Substitutions in a minibinder against ribosome-binding factor A

The target is bacterial ribosome-binding factor A.

Target sequence: MRVSHRVERVREPLKQEIDDIIRNKLKDPRISGFITVTDVEVSRDLRHAKVFVSVFGPAEKKSEVIEGLTSASGFVRSELGRRLRMKFIPEVVFELDHTLEEADRVLRLIDQLAKERREREGEGEGSVSQGC

Starting binder: GLTLEEIRAILQRFARSMNATLMIVRKGEYTRAIIVYRRPELGYYRYIIFTLKVNPNDPNDVEAVGVKVDSVPEDLFEELLQ

Computed backbone of the complex, before any changes:
């Protein structure tokens, strides 16, 4: 088995469980709002996991969430140990991921342009009165 | 909706801003626009997938219905692209 297949088999359960722990088990008031685990990258020796989170909001909110998650990293690791049958539970480090927010902005731009086209086409077909 | 070419142009600019590669893959009812780049220090590729729905009655009317971000170890990247 290649090393990357072994890493991937660990990565997916970690991602799922960490997302659940963040949603349901953390009580720090800094950890609030819309938070999504976008990715987990696990070291080749399986001892370290970098967890990328997307946080929607201003920069101050993003900093608060990362600080809260960082403070909770030991608890998250302890919960992972209770949920997963792994020989070693990796140390968890949280990092902010701006990529989903940027991509969502692009998605919204595409949707807005499509809406504006439909409105122009609808106005050209049916919104113009024939009242001369 | 926008045409696929219009969406491609928007997504190509986005991919360029990230120093990434855009790929368009058509499978069945849905078209996927995949923006991918390598994370060499970690041994991963990251990718952004926009899911597009082409109106079956008007191929010039394409709707962007979702976006997600994920990653894959480099050894598995070629399997992702198959």
């Amino acid at each position: 088995m290649r090393v990357s297949h072994r890493v991937e088999r660990v990565r997916e359960p970690l991602k799922q469980e960490i997302d659940d722990i963040i949603r349901n088990k953390l009580k720090d008031p800094r950890i609030s709002g819309f938070i999504t685990v976008t990715d987990v990258e696990v070291s080749r020796d399986l001892r370290h996991a970098k967890v990328f989170v997307s946080v929607f909001g201003p920069a101050e909110k993003k900093s608060e969430v990362i600080e809260g998650l960082t403070s909770a990293s030991g608890f998250v690791r302890s919960e992972l140990g209770r949920r997963l049958r792994m020989k070693f539970i990796p140390e968890v480090v949280f990092e902010l991921d701006h990529t989903l927010e940027e991509a969502d902005r692009v998605l919204r731009l595409i949707d807005q342009l499509a809406k504006e086209r439909r409105e122009r086409e609808g106005e050209g077909e049916g919104s113009v009165s024939q009242g001369c | 909706g926008l045409t696929l070419e219009e969406i491609r142009a928007i997504l190509q600019r986005f991919a360029r801003s990230m120093n990434a590669t855009l790929m368009i893959v058509r499978k069945g009812e849905y078209t996927r626009a995949i923006i991918v780049y390598r994370r060499p220090e970690l041994g991963y590729y990251r990718y952004i997938i926009f899911t597009l729905k082409v109106n079956p009655n008007d191929p010039n009317d394409v709707e962007a219905v979702g976006v997600k971000v994920d990653s894959v170890p480099e050894d598995l990247f070629e399997e992702l692209l198959q």

Every structure and every judgment of binding here comes from prediction, and none from measurement.

1. Q: What does P40R, in the binder's strand 2, do to the starting design? A: The design ranks about the same. Neither proline nor arginine keeps a contact with the target, so the added charge appears to go unused. The starting sequence remains the working design.

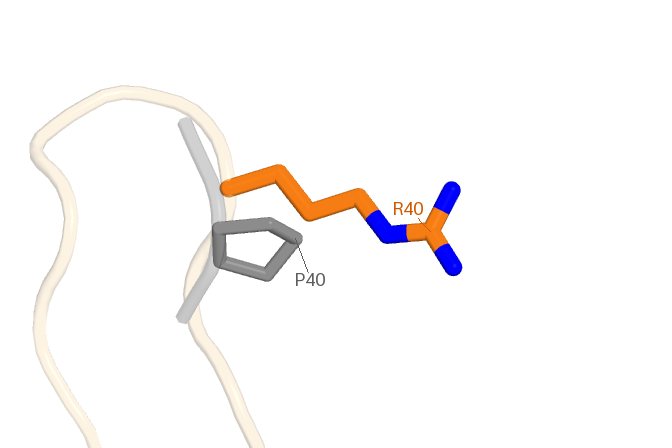
P40R, with the old side chain gray and the new one orange; target residues, blue in close-ups, are too distant to appear here. Only one of the repeated predictions is pictured each time, with dashes for its possible hydrogen bonds; some don't hold up in repeat predictions, and the text doesn't count them.

2. Q: How does the binder fare with L11I in helix 1 and D75M in helix 2? A: It scores level with the working design, and neither substitution is kept. Isoleucine rests against target Ile110 as leucine does, preserving a hydrophobic contact. Methionine gives up binder Asp75's contact with target Arg2 and its hydrogen bond to target Ser4, which suggests that these interactions contribute little.

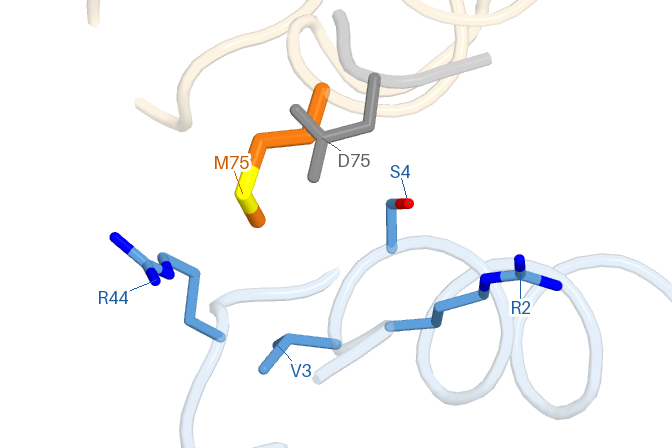
D75M beside target Arg2, Val3, Ser4 and Arg44.

3. Q: What follows from R46H in strand 3 together with S71R in strand 4? A: The pair ranks lower and is dropped. Binder Arg46 forms salt bridges with target Asp39 and Asp97, whereas the shorter histidine only grazes Asp39. Binder Arg71 trades serine's hydrogen bonds to target Arg11 and Asp39 for salt bridges with Glu8 and Asp39, but brings its positive charge close to Arg11. Either substitution could be responsible.

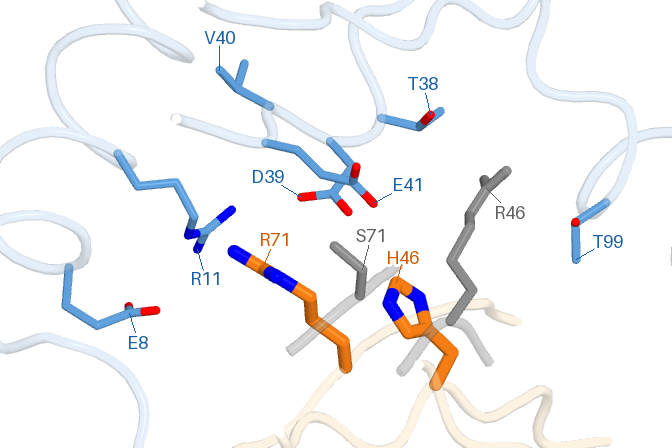
S71R and R46H among target Glu8, Arg11, Asp39, Glu41 and Thr99.

4. Q: Where does the design rank with E41S and L42D, in the loop between strands 2 and 3? A: It ranks higher and becomes the working design. Binder Glu41 has no lasting contact, but the serine replacing it hydrogen-bonds to target Glu41. Binder Asp42 puts a negative charge near that same glutamate, where leucine lay against it, and binder Arg39 gains a salt bridge to target Asp39. The new polar bonds may outweigh the repulsion, though neither substitution is tested alone.

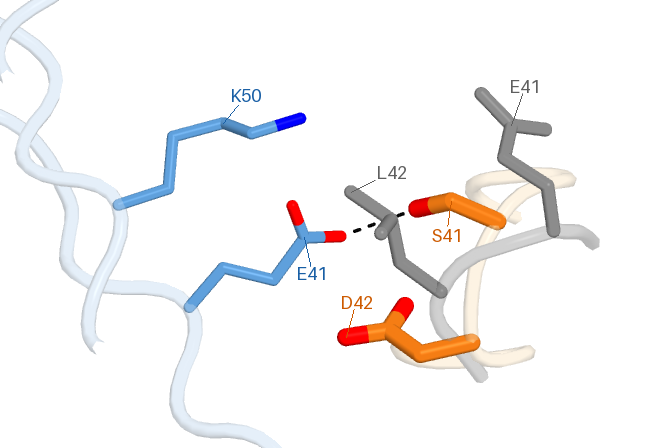
L42D and E41S with target Glu41 and Lys50.

5. Q: What is the effect of R46S alone, in strand 3? A: The result is a far poorer predicted binder, so Arg46 stays. Serine loses the salt bridges to target Asp39 and Asp97, and elsewhere binder Ser41 parts from target Glu41 and binder Asp70 loses its bridge to target Arg11. This acidic patch seems to need a long, positively charged side chain.

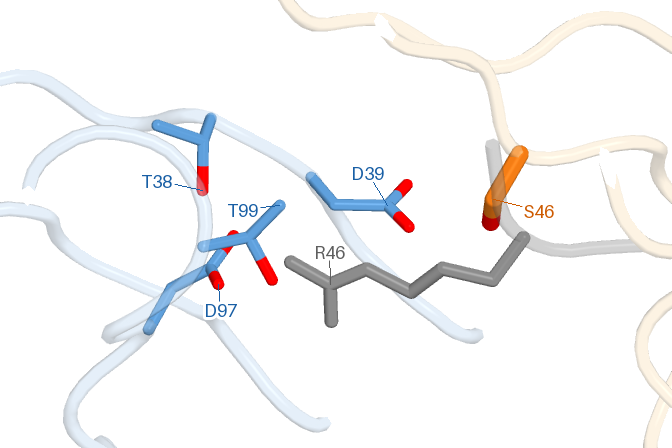
R46S facing target Thr38, Asp39, Asp97 and Thr99.

6. Q: How does Y44N, also in strand 3, compare with the working design? A: It scores below it and is discarded. Binder Tyr44 only brushes target Ser4, Val7, Glu8 and Arg11 at this stage, and asparagine holds no contact. Binder Arg46 also loses its salt bridge to target Asp39, although binder Tyr37 gains a hydrogen bond to target Thr99. The ring at position 44 may help by positioning its neighbours.

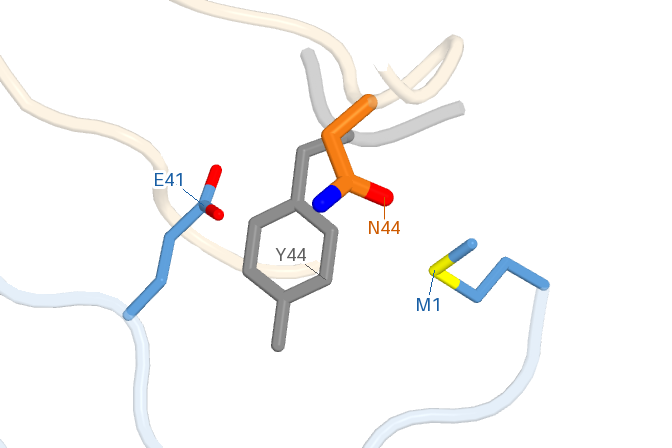
Y44N near target Met1 and Glu41, with the old binder laid onto the new pose.

7. Q: With Ser41 and Asp42 now in the binder, what does P40R do in strand 2? A: It scores above the working design and is carried forward. Where proline makes no lasting contact, arginine forms salt bridges with target Asp39 and Glu41, while binder Arg39 and Ser41 give up their bonds to those residues. The same substitution makes no difference in step 1, so its value appears to depend on the adjoining loop. Removing the binder's own Glu41 may free the arginine to reach the target.

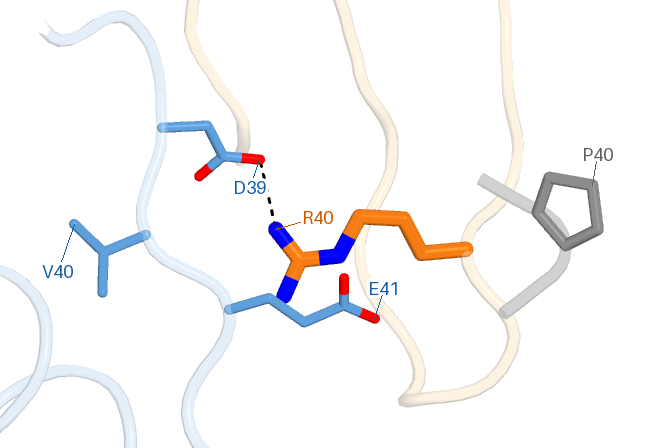
P40R with target Asp39, Val40 and Glu41.

8. Q: What comes of combining R46K in strand 3 with D70Q in strand 4? A: The design ranks far lower, and both are rejected. Lysine keeps the salt bridge to target Asp39 but misses Asp97, perhaps because its single amino group cannot span the two as arginine's broad tip does. Neutral glutamine loses binder Asp70's bridges to target Arg11 and Lys15. The cost cannot be divided between the substitutions.

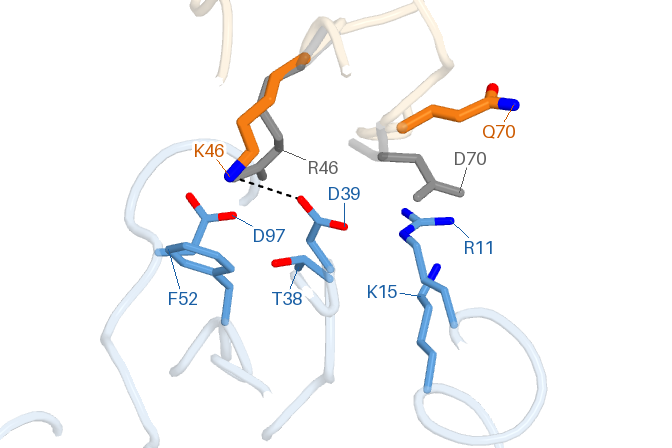
R46K and D70Q with target Arg11, Lys15, Asp39 and Asp97.

9. Q: How do V67S in strand 4 and D75L in helix 2 perform together? A: They give a poorer predicted binder and are left behind. Binder Val67 sits against target Leu107, whereas the small, polar serine only skims that part of the helix. Binder Asp75 has no stable contact in the working design, and leucine hardly reaches target Arg2. Lost hydrophobic contact at position 67 is the likelier cause, though it is not isolated.

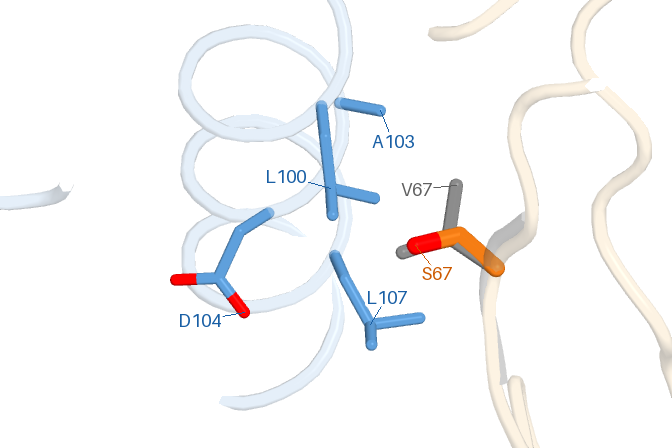
V67S opposite target Leu100, Ala103, Asp104 and Leu107.

10. Q: What happens with L2F, in the binder's N-terminal loop, and S71R in strand 4? A: The variant scores far below the working design and is set aside. Binder Leu2 nestles against target Ile110, Leu113 and Ala114; the bulkier phenylalanine holds none of these, and the binder shifts on the target. Binder Arg71 again replaces a hydrogen bond to target Asp39 with bridges to Glu8 and Asp39, close to the like charge of Arg11. Binder Arg40 meanwhile loses its bridge to target Asp39, so the new salt bridges may come at the expense of an existing one.

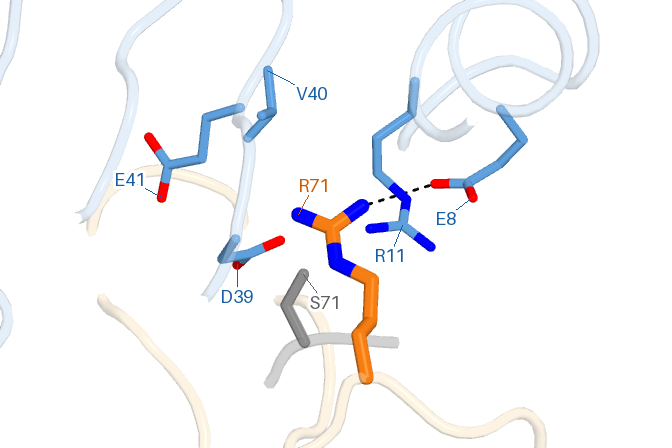
S71R with target Glu8, Arg11, Asp39, Val40 and Glu41.

11. Q: Where do K53R in strand 3 and F77I in helix 2 leave the design? A: It is a better predicted binder, and both substitutions join the working design. Neither position has a lasting target contact before or after. Elsewhere, binder Pro73 gains contact with target Glu8, binder Tyr44 leaves target Arg11, and binder Asp70 and Asp75 come near acidic target residues. These contacts do not explain the gain.

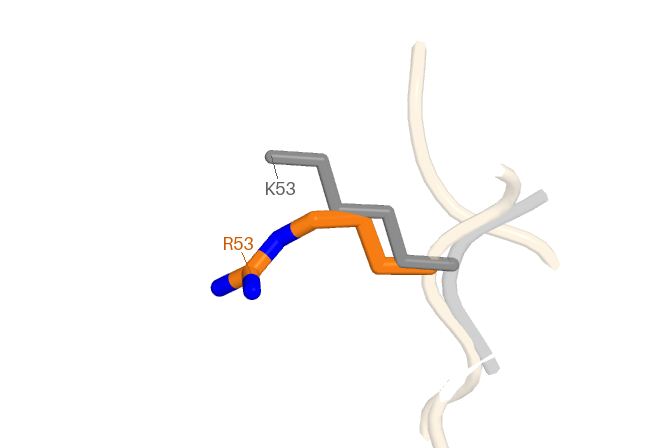
K53R, with no target residue near enough to be drawn.

12. Q: What does G66N do in strand 4? A: It ranks lower, so glycine stays. Both residues lie at the edge of contact with target Leu107, and the small changes elsewhere give no clear explanation. A side chain here might disturb the binder's own fold, but that is conjecture.

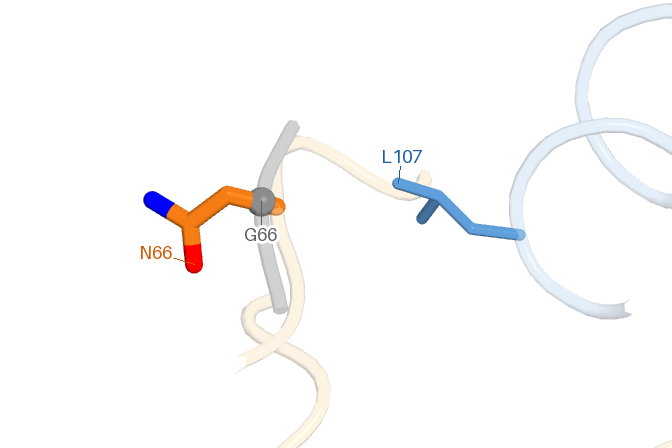
G66N next to target Leu107.

13. Q: How does the design respond to R13E in helix 1 and R40P in strand 2? A: It ranks far lower, and the working design stands. Binder position 13 has no stable target contact with either charge. Restoring proline removes binder Arg40's salt bridge to target Asp39 and its contact with target Glu41, although binder Arg39 and Ser41 resume their bonds there. Step 7 suggests that losing Arg40 explains at least part of the drop, but R13E may also contribute.

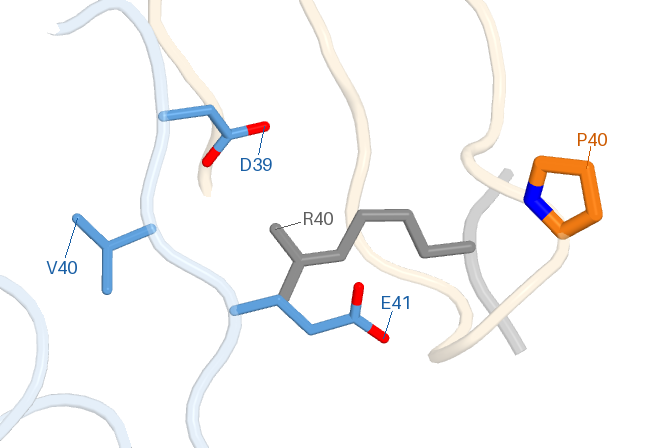
R40P beside target Asp39, Val40 and Glu41.

14. Q: What is the outcome of R39L in strand 2? A: It scores far below the working design and is not kept. By now binder Arg39 only grazes target Met1, and leucine only grazes target Asp39, so direct contacts do not account for the size of the loss. The effect may be indirect: binder Arg46 fits less closely against target Asp39, binder Leu11 leaves target Ile110, and a positive charge near the acidic patch is gone.

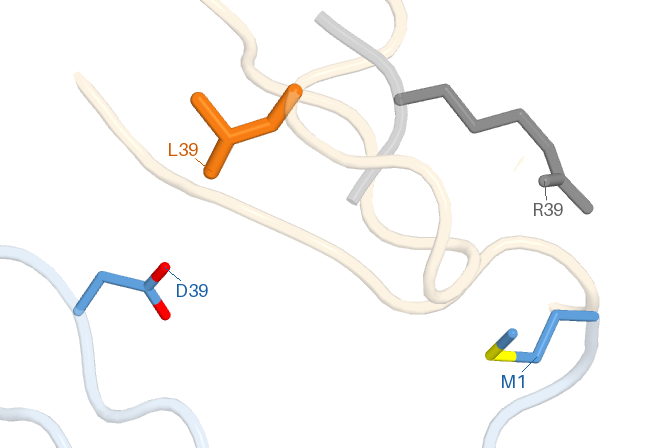
R39L with target Met1 and Asp39.

15. Q: How does I48E, in strand 3, affect the ranking? A: The design ranks far lower, and isoleucine is retained. Binder Ile48 lies against target Thr99 and Ala103, while glutamate keeps only Thr99. Binder Phe14 also loses target Ala103, and binder Leu11 loses target Ile110. A charge with no partner probably sits badly on this largely nonpolar surface and loosens the packing around it.

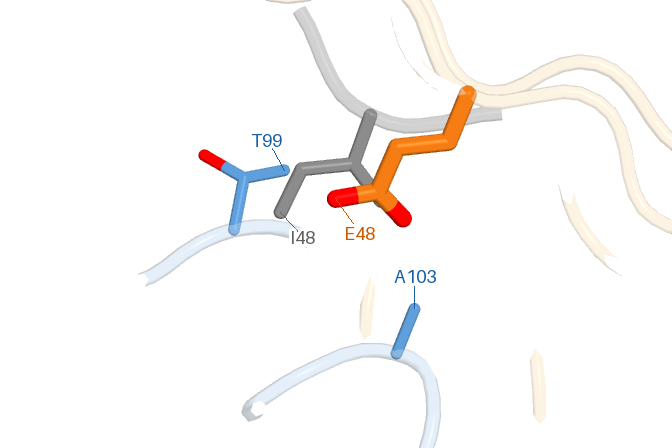
I48E against target Thr99 and Ala103.

16. Q: What results from R40E in strand 2 with D70N in strand 4? A: This is a far poorer predicted binder, and neither substitution is adopted. Glutamate loses binder Arg40's hold on target Asp39 and Glu41, as might be expected of an acid facing acids. Asparagine replaces binder Asp70's salt bridges to target Arg11 and Lys15 with a hydrogen bond to Arg11. Both remove complementary charge, so either or both could matter.

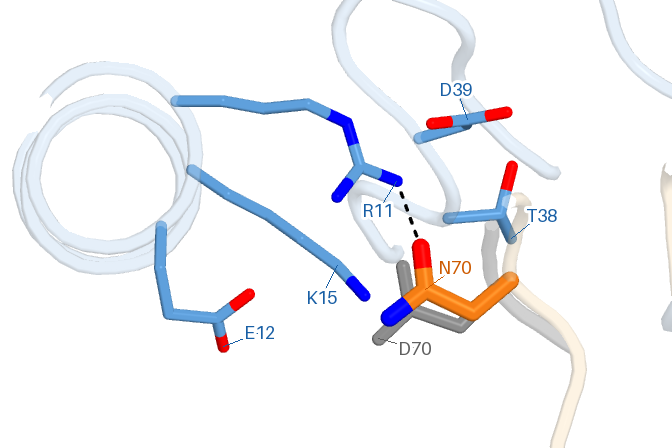
D70N among target Arg11, Glu12, Lys15, Thr38 and Asp39.

17. Q: How do T51I in strand 3 and L76G in helix 2 compare with the working design? A: The ranking is essentially unchanged, and the working design is retained. Binder position 51 has no lasting target contact as threonine or isoleucine, and glycine removes only binder Leu76's glancing contact with target Glu8. The interface seems to depend little on either side chain.

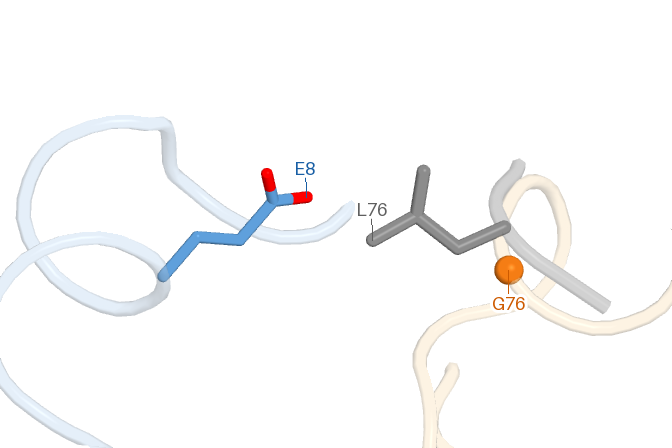
L76G near target Glu8.

The best design is the one from step 11, which carries P40R, E41S, L42D, K53R and F77I. It ranks far above the start, and its interface is predicted with confidence.

Final binder: GLTLEEIRAILQRFARSMNATLMIVRKGEYTRAIIVYRRRSDGYYRYIIFTLRVNPNDPNDVEAVGVKVDSVPEDLIEELLQ

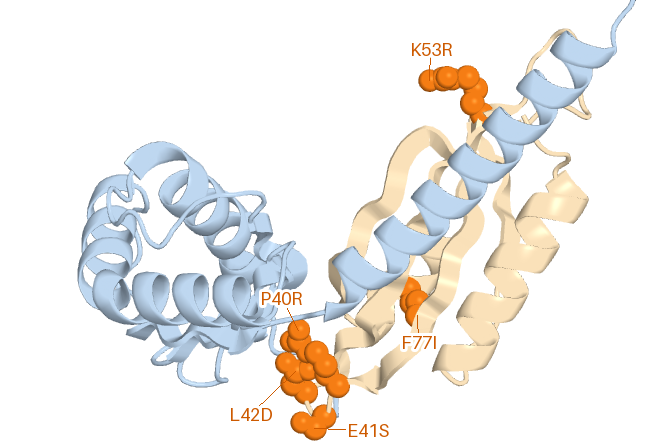
The final complex, with the target pale blue, the binder pale orange and side chains that differ from the start as orange spheres.

The predictions favor a nonpolar face against the target helix running from Thr99 to Ala114. Binder Leu2, Ile7, Ile10, Leu11 and Ala64 gather around target Ile110, while binder Phe14, Tyr37, Ile48, Phe50, Val67 and Val69 cover the earlier turns. Many of these are never varied, so their importance is inferred from contacts. Position 48 favors a hydrophobic side chain over an acid, and paired substitutions suggest avoiding phenylalanine at 2 and serine at 67, while isoleucine at 11 appears tolerated.

Beside that face, the predictions favor matched charges. Arginine at binder position 46 spans target Asp39 and Asp97, and every variant replacing it ranks lower. Arginine at 40 engages target Asp39 and Glu41 once the binder's loop carries Ser41 and Asp42. Binder Asp70 suits target Arg11 and Lys15, and a small hydrogen-bonding serine at 71 appears preferable to arginine, though the evidence for both comes from paired substitutions.

The predictions also favor keeping binder Arg39, Tyr44 and Gly66, despite their light contacts, and carrying Arg53 and Ile77 together, whose benefit the contacts leave unexplained.